Q: The target is a protein adenylyltransferase from Methanobrevibacter, or possibly one domain of it: MIQVSPDEMEIIINIIQKHAKNCKVLIFGSRLKGNNKKFSDLDLAFICNEGLGLKRRINLDIKFEESDLPYKVDVVDYNEASKEFKKIIDEKNKKIWDNSG

The starting binder is a nanobody, numbered sequentially rather than by an antibody scheme: EVQLQASGGGLVQAGGSLRLSCAASGRTSSIYFTAWFRQAPGKEREFVTAIEWSSGRTSYTDSVKGRFTISRDNAKNTVYLEMNSLKPEDTAVYYCATLVTIGIRYDGSPSLRYYWGQGTQVTVSS

How does it sit?

A: All structures and binding effects here come from computation, not measurement. The binder's Phe33, Phe37, Phe47 and Trp116 cover a helical patch containing target Leu54, Ile58 and Ile62. Its CDR3 reaches target Asp43, Lys72, Asp74 and Phe85.

Q: The first mutant combines Ala50Leu in CDR2 with Arg105Ile in CDR3. What happens?

A: Ala50 grazes target Leu54 and Ile58, while Arg105 forms salt bridges with target Asp43 and Asp74. Predicted affinity falls sharply, and no reliable pose emerges. Crowding at position 50 or the lost charge could be responsible. The starting design remains the parent, the best so far, on which each mutant is built.

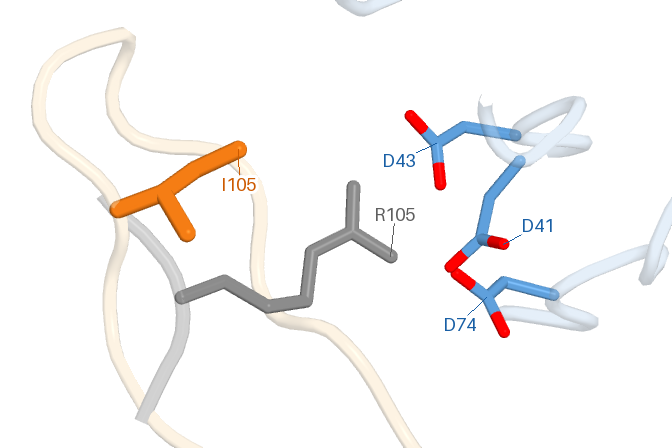
Arg105Ile near target Asp41, Asp43 and Asp74, with the old side chain gray, the new one orange and target residues blue. Throughout, dashed lines are the polar contacts of just the one model drawn; some don't hold up in repeat predictions, and the text doesn't count them.

Q: What about Asp107Pro in CDR3?

A: Asp107 only brushes target Phe85 and Ile88. The mutant is a much better predicted binder and becomes the parent. Proline itself makes little contact, but binder Tyr106 now meets target Phe28, and binder Leu99 meets target Asp61. Proline may steady the loop, while removing a charge from beside hydrophobic residues.

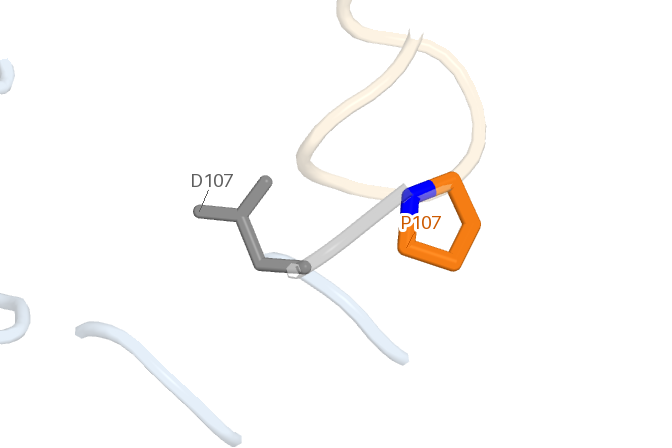
Asp107Pro, with the two binders superimposed.

Q: And Arg57Ile in CDR2?

A: The binder's Arg57 rests on target Leu54 and pairs with target Glu80. The substitution is expected to reduce affinity. Isoleucine hardly reaches Leu54 and cannot form the salt bridge, so length and charge both probably matter.

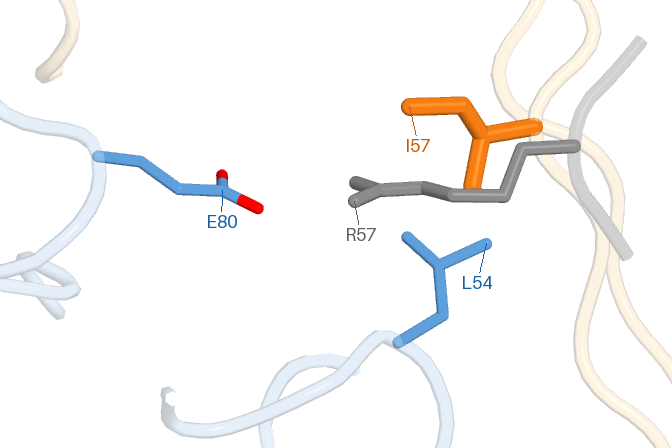
Arg57Ile with target Leu54 and Glu80.

Q: How does Ser30Asn in CDR1 fare with Pro110Leu in CDR3?

A: The binder's Ser30 has no stable contact, and Pro110 skims target Arg57. Predicted affinity drops steeply. Neither new residue engages the target, and binder Glu44 and Arg45 lose salt bridges. The local contacts do not explain so large a loss.

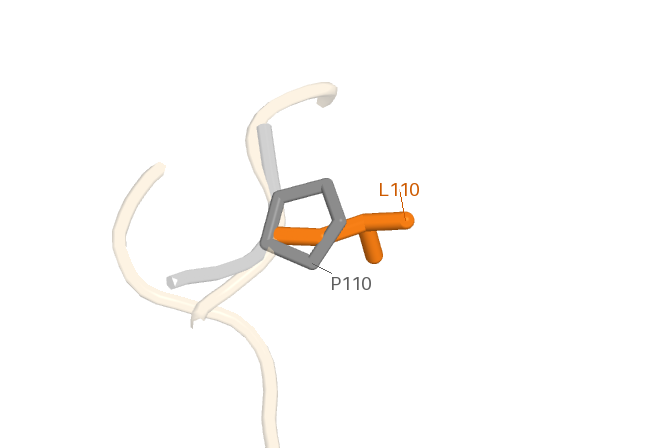
The Pro110Leu substitution.

Q: What do Phe33Leu in CDR1 and Leu99Val in CDR3 do together?

A: Phe33 lies against target Leu54 and Ile58, and Leu99 against target Ile58 and Asp61. This is a poorer predicted binder. Leu33 keeps only Ile58, and Val99 loses steady contact, suggesting that the smaller pair underfills the interface.

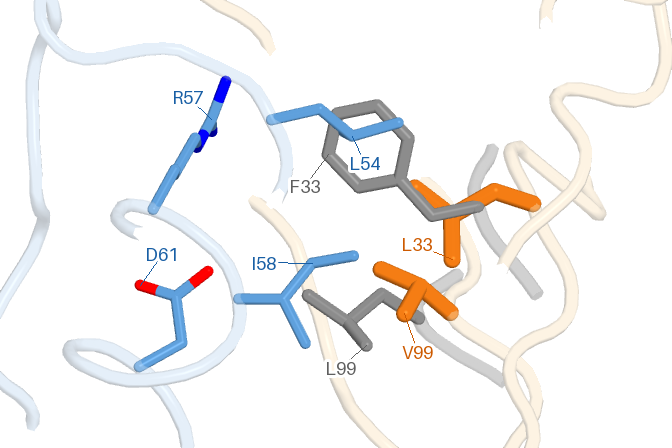
Phe33Leu and Leu99Val with target Leu54, Arg57, Ile58 and Asp61.

Q: And Phe33Leu alone?

A: Again the ring spanning target Leu54 and Ile58 is replaced, and again predicted affinity falls. Leucine misses Leu54, and binder Ala35 loses target Ile58. The ring's breadth appears useful even with Leu99 in place.

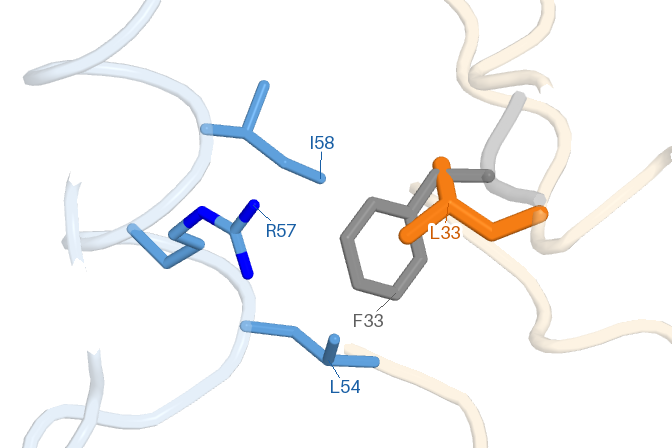
Phe33Leu with target Leu54, Arg57 and Ile58.

Q: What about Tyr106Gly in CDR3?

A: Tyr106 contacts target Phe28, Asp43 and Phe85, and hydrogen-bonds to Asp43. The change is expected to reduce affinity. Glycine retains just a faint contact with Phe85, so the likely costs are lost aromatic packing and a looser loop.

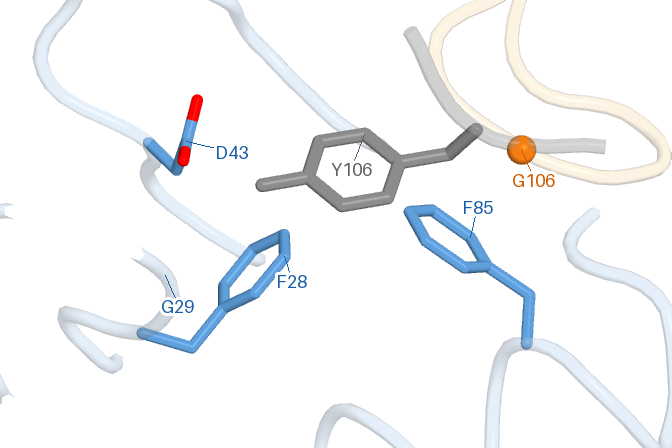
Tyr106Gly with target Phe28, Gly29, Asp43 and Phe85.

Q: What if Leu99Val accompanies Ser109Pro, also in CDR3?

A: Leu99 touches target Ile58 and Asp61, and Ser109 touches target Phe85. Predicted affinity declines. Pro109 adds target Val76, but Val99 again falls out of contact and binder Tyr106 leaves target Phe28. Either substitution could be the cause.

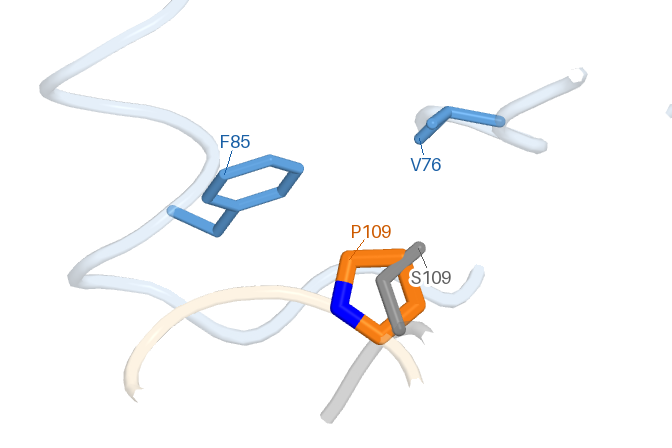
Ser109Pro with target Val76 and Phe85.

Q: How about Ile102Thr with Leu112Asp, both in CDR3?

A: Ile102 leans on target Lys72, to which Leu112 makes a backbone hydrogen bond. The result is a poorer predicted binder. Asp112 keeps that bond and gains a salt bridge with target Arg57, while Thr102 loses contact. The new charge pair may not repay the lost packing and the cost of shedding water.

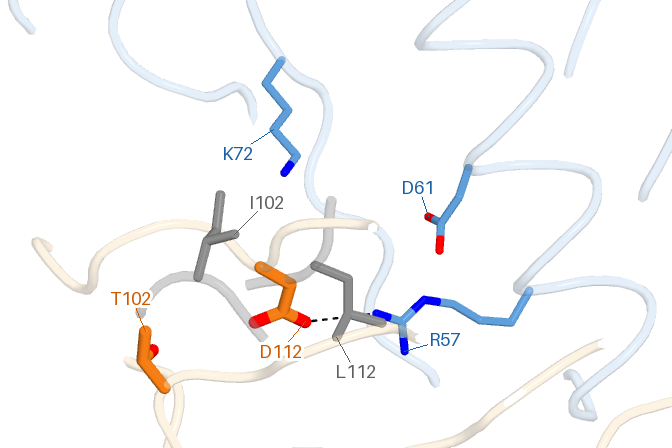
Leu112Asp and Ile102Thr with target Arg57, Asp61 and Lys72.

Q: And Ala50Glu with Pro107Met?

A: Ala50 lightly touches target Leu54 and Ile58, as Pro107 does target Ser82 and Phe85. The pair is expected to reduce affinity greatly, and no dependable pose is found. Glutamate may force a charge against the hydrophobic patch, and methionine gives up proline's rigidity.

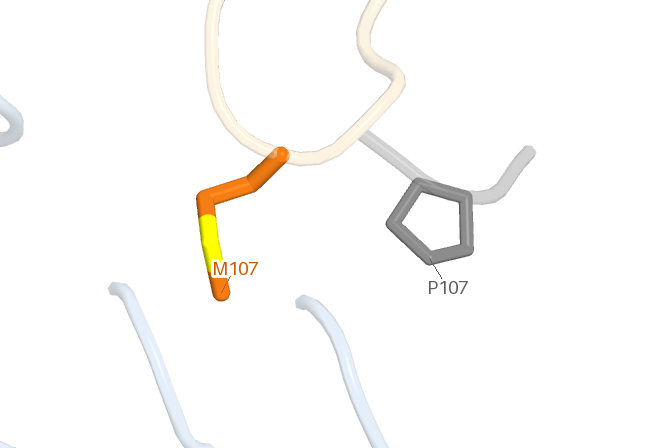
Pro107Met, overlaid on the parent's pose.

Q: What comes of Phe33Gln and Ala35Val in CDR1?

A: Both original residues sit on target Ile58, and Phe33 also covers target Leu54. Predicted affinity falls a long way. Val35 keeps its contact, but Gln33 only grazes the helix. A polar side chain probably suits this surface badly, though valine may contribute.

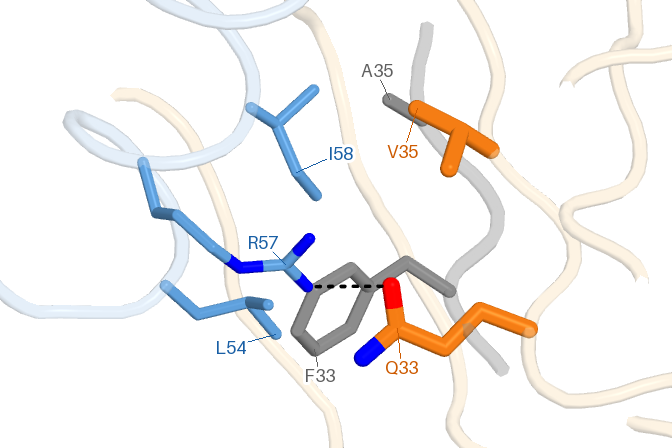
Phe33Gln and Ala35Val with target Leu54, Arg57 and Ile58.

Q: What about Pro110Leu with Tyr114His in CDR3?

A: Pro110 skims target Arg57, and Tyr114 lies on target Ile62 and Glu65. Predicted affinity rises markedly, and both substitutions pass into the new parent. Leu110 still makes little contact, whereas His114 keeps the packing and hydrogen-bonds to target Glu65 and Glu66. Histidine's fit to these acids is a plausible reason, but neither substitution is tested alone.

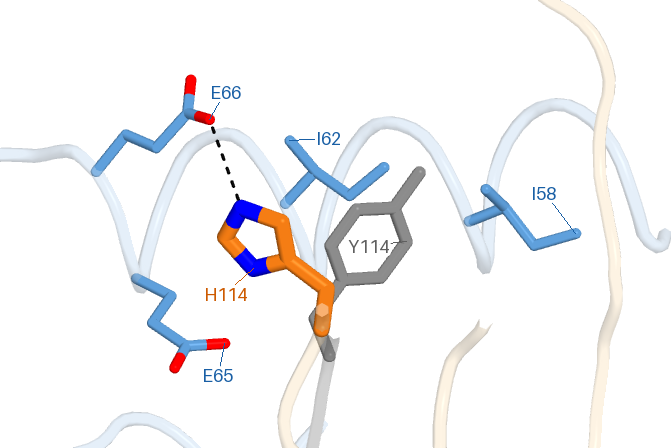
Tyr114His with target Ile58, Ile62, Glu65 and Glu66.

Q: And Ala50Gly?

A: Ala50 sits at the edge of contact with target Leu54 and Ile58. Predicted affinity is essentially unchanged, so the parent stays. Glycine touches the same residues lightly, suggesting that the methyl group adds little.

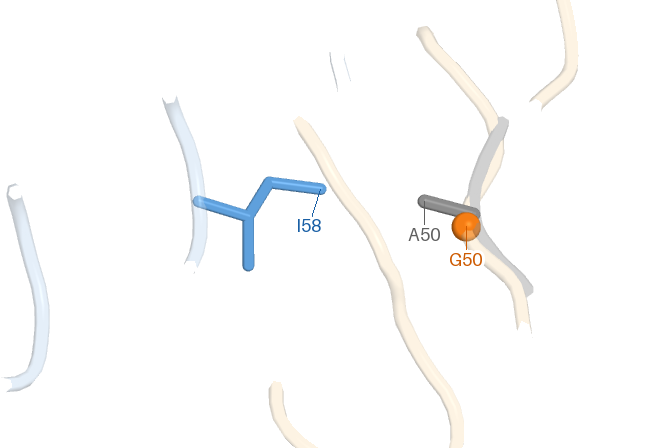
Ala50Gly with target Ile58.

Q: What if Ala50Phe is paired with Ser111Glu in CDR3?

A: Ala50 brushes the same helix, and Ser111 hydrogen-bonds to target Asp74. This is a far poorer predicted binder, with no trustworthy pose. Phenylalanine may not fit, and glutamate may repel Asp74. Every mutant enlarging position 50 loses its pose, although each carries a second substitution.

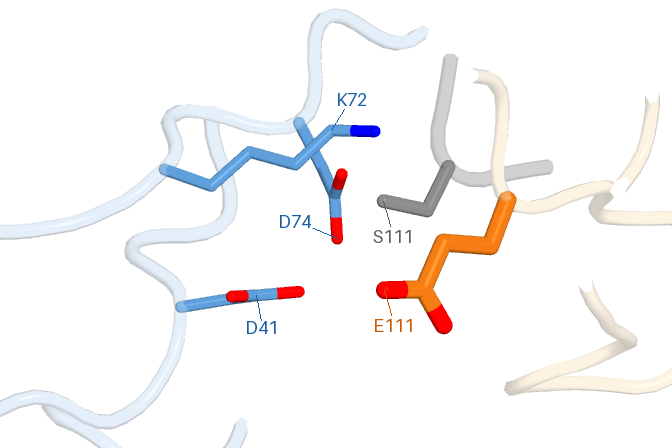
Ser111Glu with target Asp41, Lys72 and Asp74.

Q: How does Ser109Asn do?

A: Ser109 rests against target Phe85. Predicted affinity holds about level, and serine is kept. Asparagine also reaches target Val76, but binder Arg105 loses some contact with target Asp41 and Asp74, perhaps cancelling the gain.

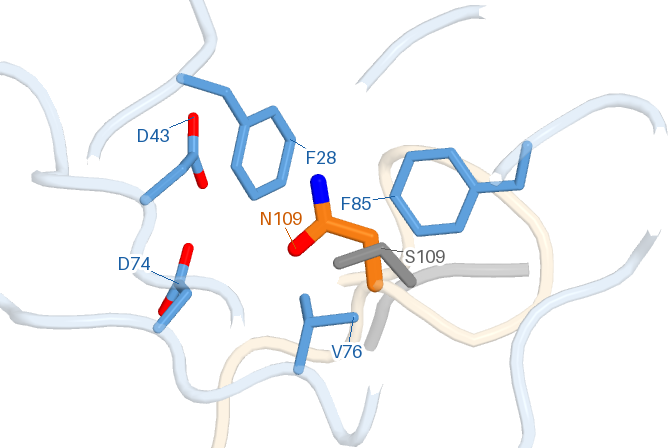
Ser109Asn with target Phe28, Asp43, Asp74, Val76 and Phe85.

Q: And Arg105Met?

A: Arg105 now forms salt bridges with target Asp41, Asp43 and Asp74, and hydrogen-bonds to target Ser30. The mutant is a comparable predicted binder and is not adopted. Methionine scarcely touches the acids, so those bridges may only just repay the cost of displacing water. This makes Ala50Leu the likelier cause of the first mutant's loss, though isoleucine and that earlier parent could behave differently.

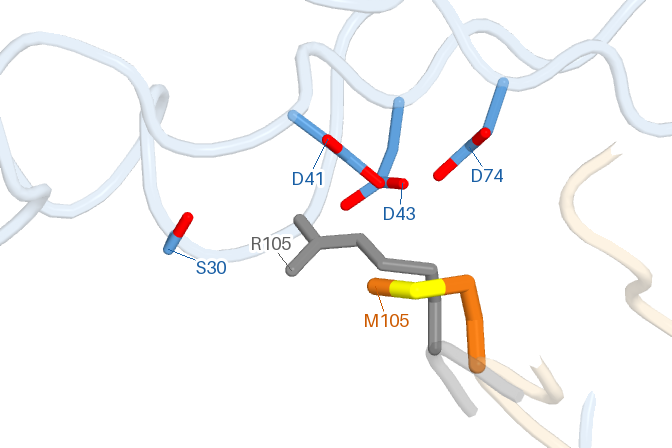
Arg105Met with target Ser30, Asp41, Asp43 and Asp74.

Q: What about Leu99Trp with Leu112Glu?

A: Leu99 nestles against target Ile58, Asp61 and Ile62, and Leu112's backbone bonds to target Lys72. The pair is expected to reduce affinity substantially. Trp99 hydrogen-bonds to Asp61 and Glu112 pairs with target Arg57, but the Lys72 bond disappears, as does binder Ile102's packing there. Bulk or charge may be displacing CDR3.

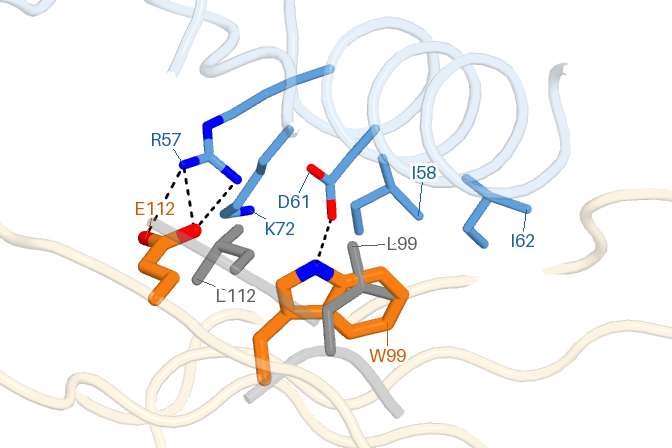
Leu99Trp and Leu112Glu with target Arg57, Ile58, Asp61, Ile62 and Lys72.

Q: And Ser111Gln?

A: Ser111 hydrogen-bonds to target Asp74. Predicted affinity barely moves, and the parent stands. Glutamine lies against Asp74 and bonds to target Asp41 instead, apparently an even trade.

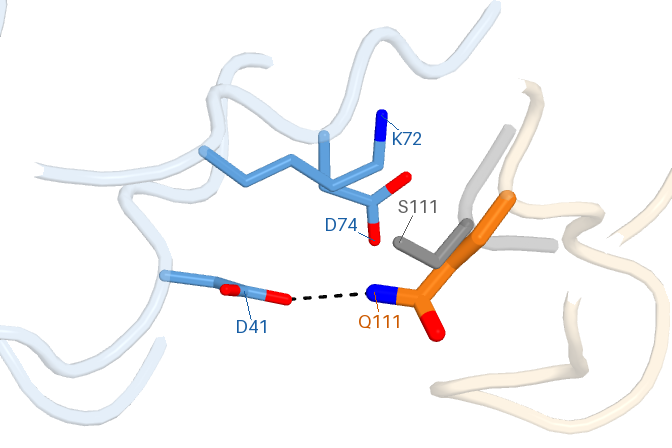
Ser111Gln with target Asp41, Lys72 and Asp74.

Q: Which design is best overall?

A: The one carrying Asp107Pro, Pro110Leu and Tyr114His, a far better predicted binder than the start, with a confidently modelled interface: EVQLQASGGGLVQAGGSLRLSCAASGRTSSIYFTAWFRQAPGKEREFVTAIEWSSGRTSYTDSVKGRFTISRDNAKNTVYLEMNSLKPEDTAVYYCATLVTIGIRYPGSLSLRHYWGQGTQVTVSS

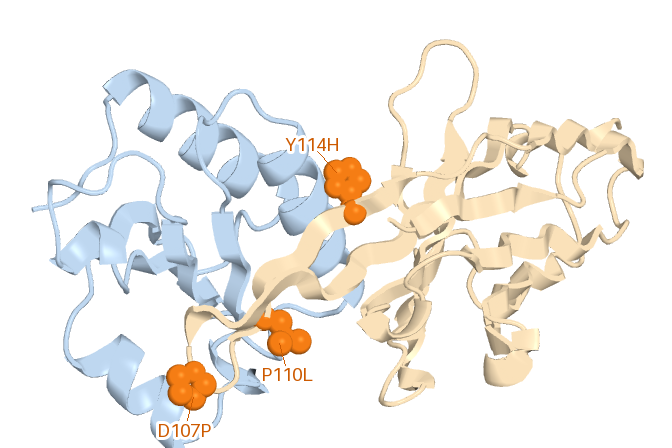
The final complex, with the target pale blue, the binder pale orange and side chains that differ from the start as orange spheres.

Q: What does this target want from a binder?

A: The predictions favor hydrophobic cover for the target helix around Ile58 and Ile62, from binder Phe33, Phe37, Trp116 and a medium-sized Leu99, with alanine or glycine at position 50. They favor binder Arg57 reaching target Glu80, Tyr106 against target Phe28 and Phe85, and proline at 107. His114 beside target Glu65 and Glu66 is favored in combination with Leu110. Binder positions 105, 109 and 111 tolerate methionine, asparagine and glutamine respectively, without gain.

They argue against shrinking the aromatics at 33 and 106. Less certainly, since these changes come in pairs, they also disfavor enlarging position 50, resizing 99, disturbing the contacts with target Lys72, and placing acids at 111 or 112.